# Nanobody design against methionyl-tRNA formyltransferase

The target was methionyl-tRNA formyltransferase from Eubacteriales, possibly a single domain of it.

Target sequence: MDFQKNEVTALRIVFMGTPEFAVPSLEMLVREGYEVVTVVTQPDKPKGRGKKTAMPPVKEFAIKNNIEVLQPSKVKTPEFVNAIRDLKPDLLVTAAYGKILPQDVLDIPPYGA

Starting nanobody, numbered sequentially rather than by an antibody scheme: QVQLQESGGGLVQAGGSLKLSCTASGLVDNIEAMGWFRQIARKKREFVASIDVEDSSTNYLDSVKGRFIISRDDAKNTLYLQMNSLKPEDTAVYYCAAEVEVEDDKGIYDIIYWGQGTQVTVSS

Predicted starting complex, target first:
């Protein structure tokens, strides 16, 4: 029954993830035709010797695939809650994002988080 | 790496109280926040409460606010959840969670570590 896949691919998804091992989950969503409207990932942080700033692997994938990126420094604030609400997500998909999300964020999508 | 061990669950009558504990070991200096989640049978894991290590700010699920109190003992690396005025609807497996900043060859990022859970059963 293909109508379930079409209904799911029409949903507005916000993906939350940061490290390299979260990328396969995002890649699967994109490859399967789901509408990932925004990727939320942690801020760019020092990487390797010299402590040079580098972007998270999830951000790198999102940029390559022309997906909007949001990188909040704090997630337990009204500002972040409102930013997610304004995206009007139907579903939040989290894969190793790394921050405990407040219930106000988790309650935003009608189909869950 | 951080390991979390919950304790203090059990059976209690409605209206009663329990205090959950969660002791952290390992890279505990890198813990940035801790919290409690619960899983009611046949439901998704649900946020209950959190506490930020830096400023001790707290956040609560609306249905437990005023009844549950999250706190942390920095010297013991132990998170607590004081659960008062318990209701049958609070019956769940309660999980401790910790936000931990880690550094590896991919950079610095945060990971959530989870405990194994402790059962709380509230009888009417």
């Amino acid at each position: 029954m293909d109508f379930q896949k079409n209904e799911v691919t029409a949903l507005r998804i916000v993906f939350m993830g940061t490290p390299e091992f979260a990328v396969p989950s995002l890649e699967m969503l994109v490859r399967e035709g789901y509408e990932v409207v925004t990727v939320v990932t942690q801020p760019d942080k020092p990487k390797g010797r010299g402590k040079k700033t580098a972007m998270p692997p999830v951000k790198e994938f999102a940029i390559k695939n022309n997906i909007e990126v949001l990188q909040p420094s704090k997630v337990k604030t009204p500002e972040f809650v409102n930013a997610i609400r304004d995206l009007k997500p139907d579903l939040l998909v989290t894969a190793a994002y790394g921050k405990i999300l407040p219930q106000d964020v988790l309650d935003i999508p009608p189909y869950g988080a | 790496q951080v390991q979390l061990q919950e304790s203090g669950g059990g059976l209690v009558q409605a209206g009663g109280s329990l205090k959950l504990s969660c002791t952290a070991s390992g890279l505990v200096d890198n813990i940035e926040a801790m919290g409690w989640f619960r899983q009611i049978a046949r439901k998704k894991r649900e946020f209950v409460a959190s506490i930020d290590v830096e400023d001790s700010s707290t956040n609560y699920l609306d249905s437990v606010k005023g009844r549950f109190i999250i706190s942390r003992d920095d010297a013991k690396n132990t998170l607590y959840l004081q659960m008062n005025s318990l209701k049958p609807e609070d019956t769940a497996v309660y999980y401790c969670a910790a936000e931990v900043e880690v550094e590896d060859d991919k950079g610095i990022y945060d990971i959530i570590y989870w405990g194994q859970g402790t059962q709380v059963t509230v009888s009417s």

All structures and changes in binding described here were predicted by a computational model, not observed in experiments.

## Around the target's K76 and I100

The first mutant carried A33D in the binder's CDR1 and was predicted to associate with the target about as readily as the incumbent, the best design so far. A33 had only grazed the target's I100, whereas D33 formed a salt bridge with the target's K76. However, the binder's E99 lost its own bridge to that lysine and its packing against I100, so the gain may have been cancelled out. The starting design stayed.

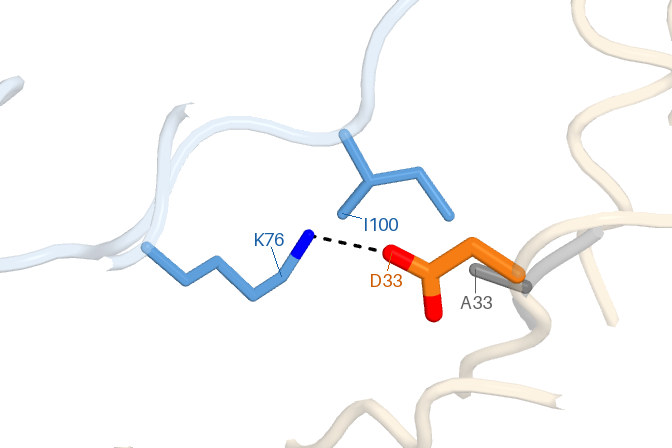
A33D beside the target's K76 and I100, with the old side chain in gray, the new one in orange and target residues in blue. Throughout, dashed lines are the polar contacts of just the one model drawn; a bond that most other predictions lack is treated as absent in the text.

With S50N in CDR2 and G107L in CDR3, the next mutant was expected to bind less tightly than the incumbent. The binder's S50 had lightly touched the target's K76 and I100, and its G107 the target's K47. Both swaps added bulk, which may have crowded the interface, but no reliable bound structure emerged to show this. Neither was kept.

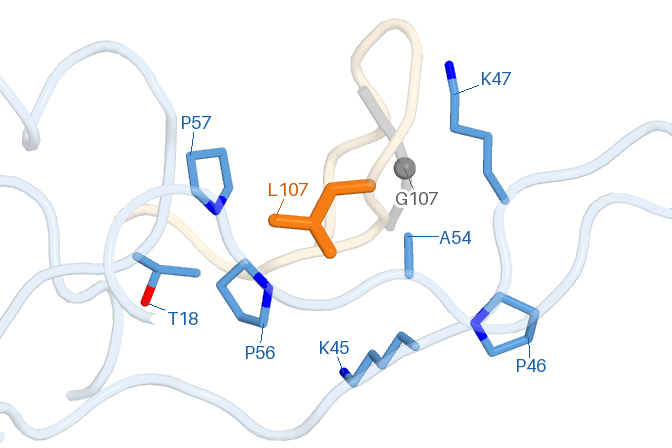
G107L near target residues including K45, P46 and K47.

For A97V, in CDR3, the modelled interface bound about as well as before. Valine turned a marginal contact with the target's I100 into hydrophobic packing. The binder's F47 also gained a backbone hydrogen bond to the target's Q103, and its D52 a salt bridge to K76, while its I108 came away from the target's P46. These changes apparently added up to little, and the incumbent stood.

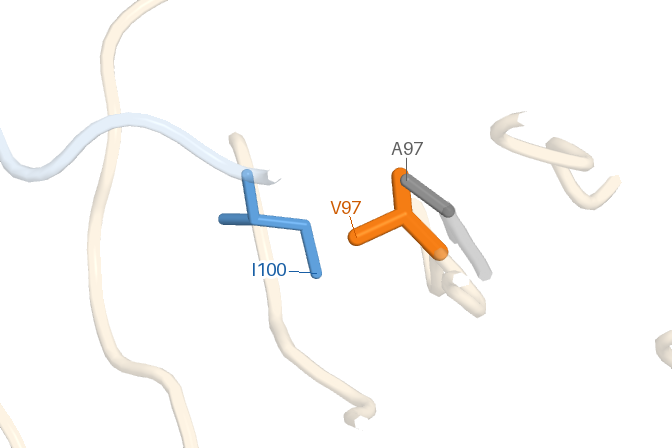
A97V beside the target's I100.

## CDR1, CDR3 and the target's charged residues

The computed outcome of pairing E32L with Y109S was negative for binding. The binder's E32 had formed a salt bridge with the target's K99, and its Y109 had rested against the target's P19. Leucine carries no charge, and serine offers no ring to lay against a proline. Either loss could have mattered, but the mutant could not be placed confidently on the target, and it was dropped.

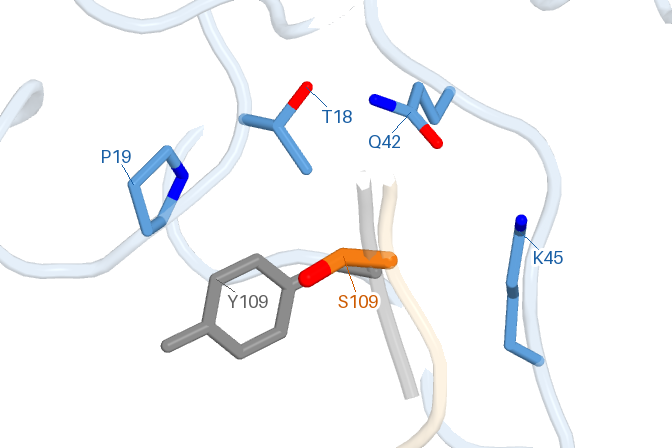
Y109S with the target's T18, P19, Q42 and K45.

Altering CDR3 by E99R and I111S loosened the binder's predicted grip. Its E99 had bridged to the target's K76 and K99, packed against K99 and I100, and hydrogen-bonded to the backbone of I100. Its I111 had merely brushed the target's G98. An arginine between lysines invites repulsion, a plausible cause, although the swaps were not separated and the resulting pose was uncertain. The incumbent remained.

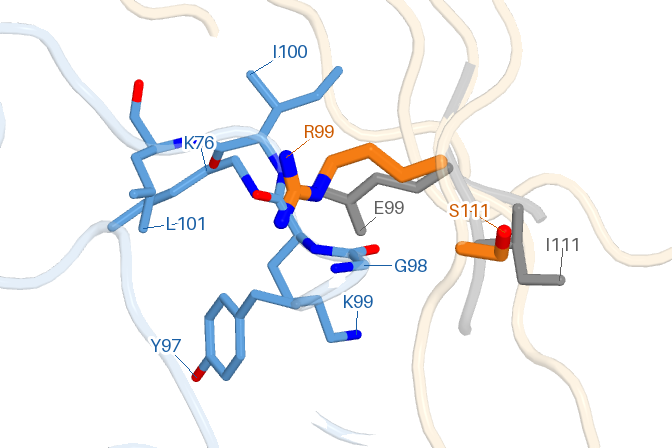
E99R and I111S, laid onto the earlier design's pose, with the target's K76 and Y97 through L101.

In silico, the combination of G35L, K106Y, G107Q and D110L lowered affinity. The binder's glycines had sat at the fringes of the target's I100 and K47, respectively. Its K106 had paired with the target's E20, while its D110 had packed against Q42 and G98 and bridged to K45 and K99. With charges removed, bulk added and no dependable complex to inspect, no single swap could be blamed. All were discarded.

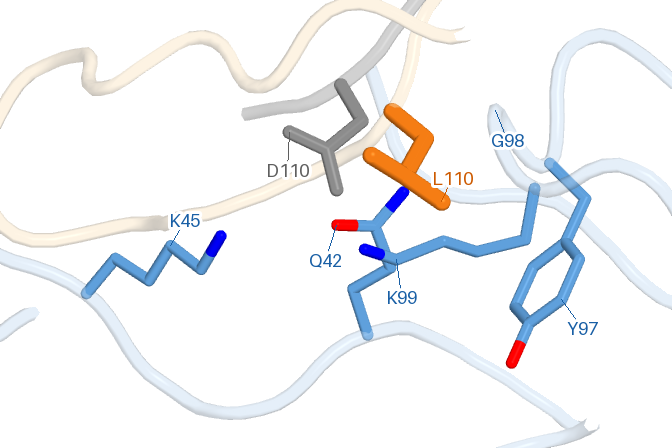
D110L, laid onto the earlier design's pose, among the target's Q42, K45, Y97, G98 and K99.

A mutant combining A33D, A97V, K106H and D110N was predicted to associate more readily than the incumbent, and replaced it. The binder's D33 bridged to the target's K76, and both D33 and V97 packed against the target's I100. H106 traded the salt bridge with the target's E20 for a hydrogen bond. N110 still packed against the target's Q42 and G98 but gave up the bridges to K45 and K99. Elsewhere, the binder's E32 lost its bridge to K99, while its E99 left K76 and picked up G98.

Since A33D and A97V had each been neutral alone, the gain presumably came from the other swaps or from the combination. Either way, losing salt bridges had proved compatible with better predicted binding.

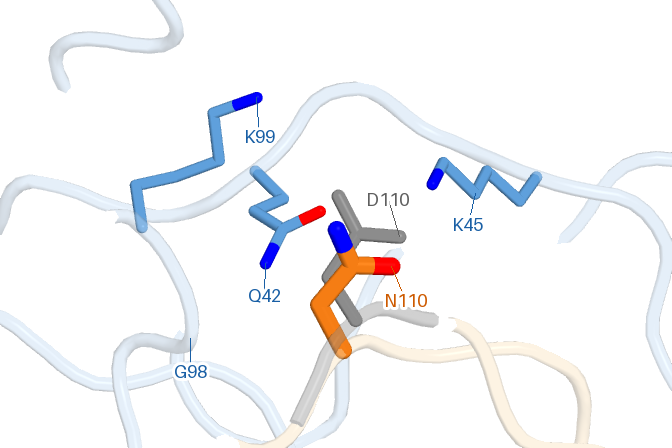
D110N with the target's Q42, K45, G98 and K99.

## CDR2 and the target's G98–I100 loop

Taken together, N59Y, E103K, N110D and I112E gave a mutant expected to bind less tightly than the incumbent. The binder's N59 and E103 had made only glancing contact with the target's K76 and G48, respectively. Its N110 had packed against the target's Q42 and G98, and its I112 along G98, K99 and I100. Putting a charge in place of that isoleucine may have been costly, but no convincing pose was found and the swaps could not be disentangled. None was retained.

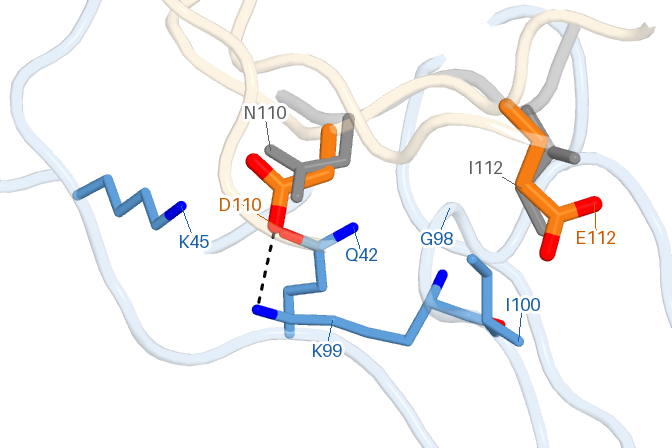
N110D and I112E with the target's Q42, K45, G98, K99 and I100.

For N59V, in CDR2, the modelled interface bound better. Where asparagine had scarcely reached the target's K76, valine packed against it. A lysine has a hydrocarbon stem beneath its charged tip, and a compact nonpolar neighbor probably suited that stem. The swap was made alone, so it could take the credit, and this mutant became the incumbent.

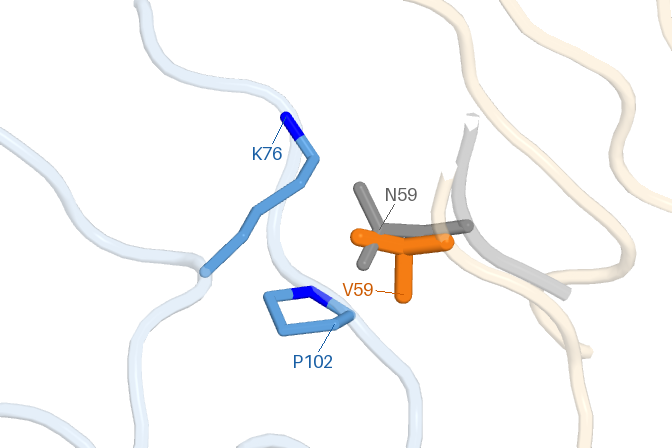
N59V near the target's K76 and P102.

The computed outcome of D33Y with I108L was strongly negative for binding. The binder's D33 had bridged to the target's K76 and packed against I100, while its I108 had lain against the target's K45. Tyrosine removed the charge and added a large ring, which looked more disruptive than exchanging isoleucine for leucine. Without a trustworthy pose or separate tests, that remained an inference, and the incumbent was unchanged.

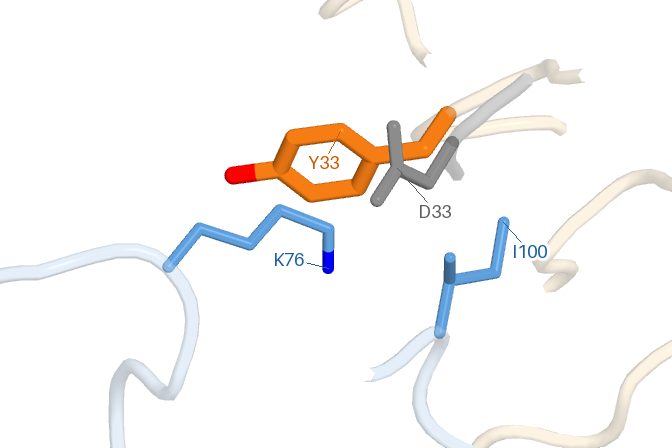
D33Y beside the target's K76 and I100.

Altering the binder by D55N and I112G greatly loosened its predicted grip. Position 55, in CDR2, had no stable contact with the target before or after. I112 had covered the target's G98, K99 and I100, whereas glycine only skimmed G98. The binder's D33 also lost its packing on I100, and its E99 on G98. New contacts from its Y109 to the target's T18, and from its N110 to Q42 and K99, evidently did not compensate. Losing the side chain at 112 was the likelier cause, and both swaps were dropped.

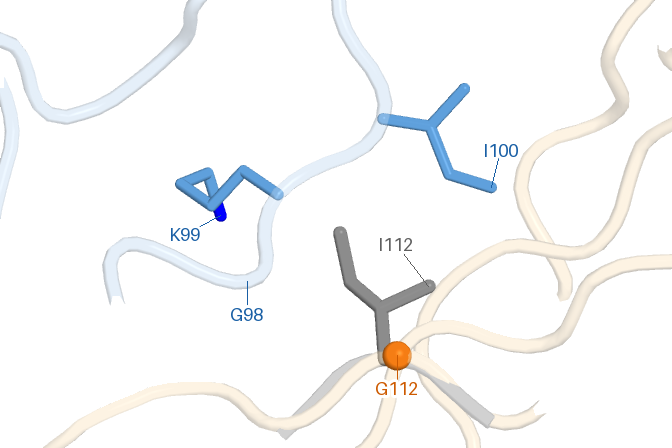
I112G with the target's G98, K99 and I100.

## Binder positions 33 and 97

In silico, D33S lowered affinity and was not kept. Serine barely reached the target's K76 and I100, giving up the aspartate's salt bridge and packing. The binder's E99 resumed its bridge to K76 while losing contact with the target's G98, and its E32 paired again with the target's K99. Aspartate thus seemed valuable in this design, even though adding it to the starting sequence had made no difference.

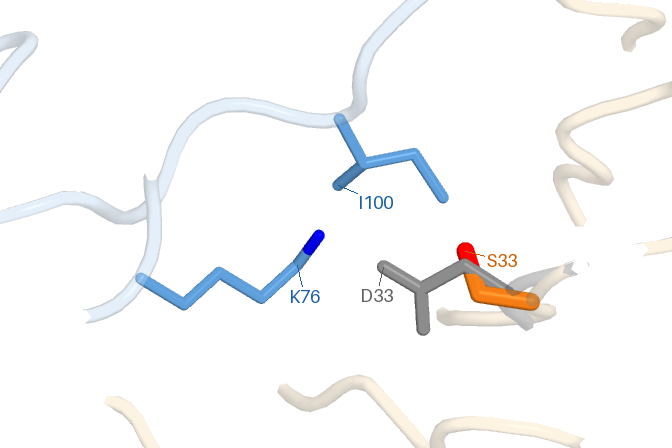
D33S beside the target's K76 and I100.

The V97I mutant was predicted to associate less readily than the incumbent. Like valine, isoleucine packed against the target's I100, but the binder's framework residue F37 shifted from I100 to the target's L106. The extra carbon may have displaced a useful neighbor, suggesting that space here was limited. Valine stayed.

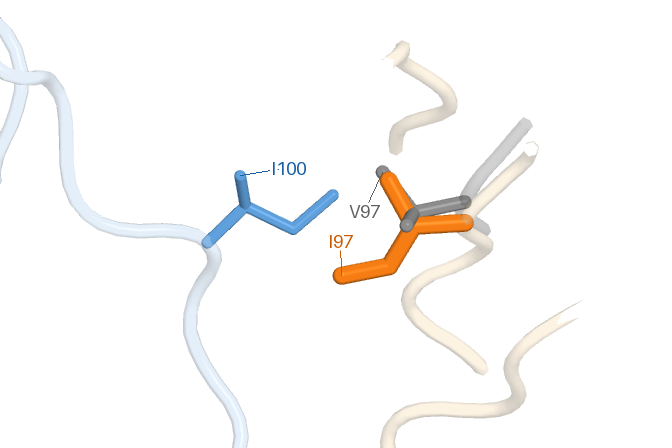
V97I beside the target's I100.

## CDR3 along the target's Q42, G98 and K99

With I111V and I112L, the next mutant was expected to bind more tightly, and it became the incumbent. The binder's I111 had held no lasting contact, while V111 lightly touched the target's G98. L112 packed against the target's G98 and K99 but, unlike isoleucine, not I100. The binder's N110 exchanged packing against the target's Q42 for a backbone hydrogen bond, its E99 came off G98, and its Y109 came off the target's F21. These contacts did not clearly explain the gain, which belonged to the pair of swaps.

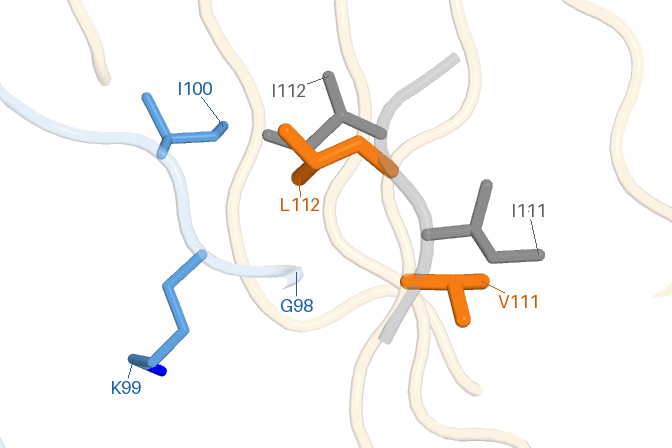
I112L and I111V with the target's G98, K99 and I100.

For the mutant carrying N30G, V97A, H106K and N110D, the modelled interface bound far worse. The binder's position 30 made no steady contact in either form. A97 largely withdrew from the target's I100, and K106 only grazed the target's E20 and K47, where histidine had packed against E20. D110 kept the backbone hydrogen bond to the target's Q42, and added packing there and a salt bridge to K99. The lost packing may have outweighed these additions, though no swap was isolated. The incumbent stood.

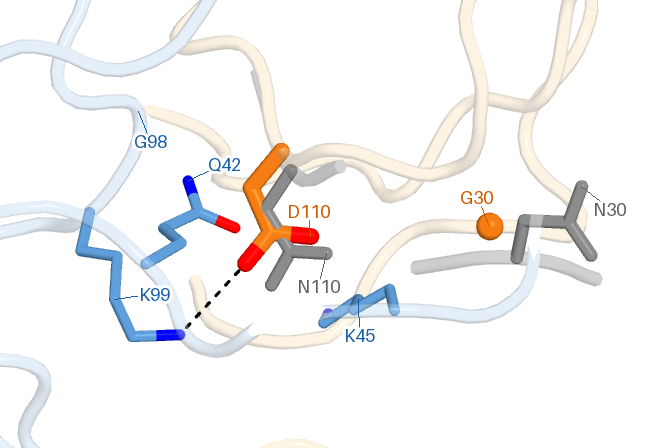
N110D and N30G, shown with the target's Q42, K45, G98 and K99.

The computed outcome of I108T, N110D, V111D and L112I was negative for binding. The binder's T108 replaced packing against the target's K45 and P46 with a hydrogen bond to the backbone of P46. D110 kept its bond to the target's Q42, packed against Q42 and K99, and bridged to K45 and K99. D111, like valine, hardly touched the target's G98, and I112 regained I100. The added contacts did not account for the decline, though lost hydrophobic packing at 108 or the cost of stripping water from the aspartates might have contributed. The swaps were not carried forward.

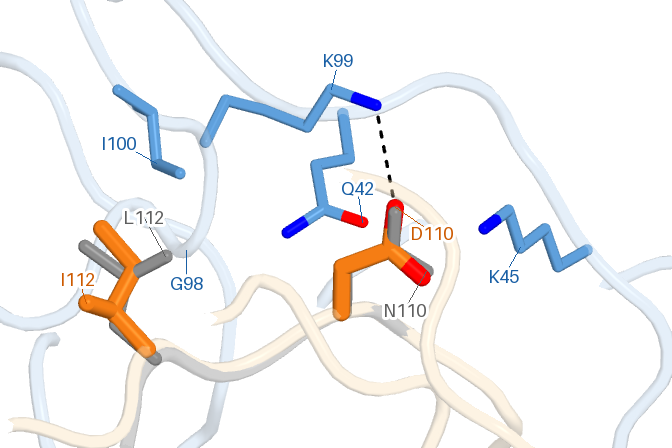
N110D and L112I with the target's Q42, K45, G98, K99 and I100.

## What the target wants from a binder

The best design carried A33D, N59V, A97V, K106H, D110N, I111V and I112L. It was predicted to bind far better than the starting nanobody, with moderate confidence in its modelled interface.

Final sequence: QVQLQESGGGLVQAGGSLKLSCTASGLVDNIEDMGWFRQIARKKREFVASIDVEDSSTVYLDSVKGRFIISRDDAKNTLYLQMNSLKPEDTAVYYCVAEVEVEDDHGIYNVLYWGQGTQVTVSS

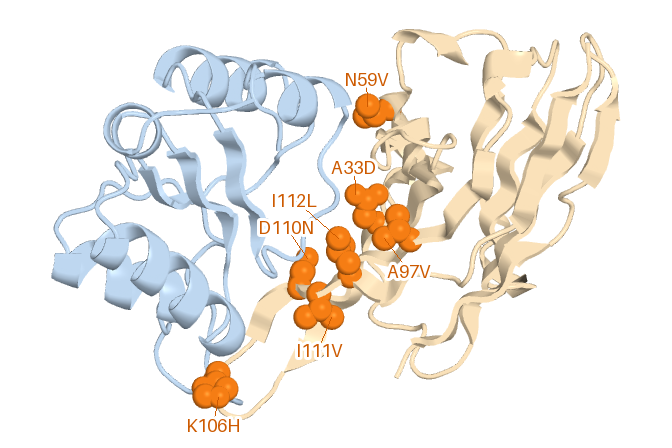
The whole final complex, with the target in pale blue, the binder in pale orange and side chains differing from the start as orange spheres.

The predictions favored close hydrophobic packing around the target's I100, supplied by the binder's F37, F47 and V97, with F47 and L61 also meeting the target's Q103. Valine suited position 97 better than isoleucine. A sizeable aliphatic residue at 112 covered the target's G98 and K99, with leucine favored in company with V111. The binder's I108 packed against the target's K45 and P46, and its Y109 against T18 and P19.

The target's lysines were best met by selectively placed acids: the binder's D33 at K76, E99 at K99 and E101 at K45. K76 also rewarded nonpolar contact from the binder's V59. The favored designs had histidine at 106, facing the target's E20, and neutral asparagine at 110, beside Q42, although neither was tested alone. The binder's D62 remained near the target's D104, a like-charge pairing left unexplored.

The predictions argued against serine at 33 and isoleucine at 97. Less directly, since other swaps came with them, they disfavored tyrosine at 33, arginine at 99, glycine or glutamate at 112, and bulk at 107. Extra salt bridges were no guarantee of better predicted binding, as every mutant that restored aspartate at 110 fared worse.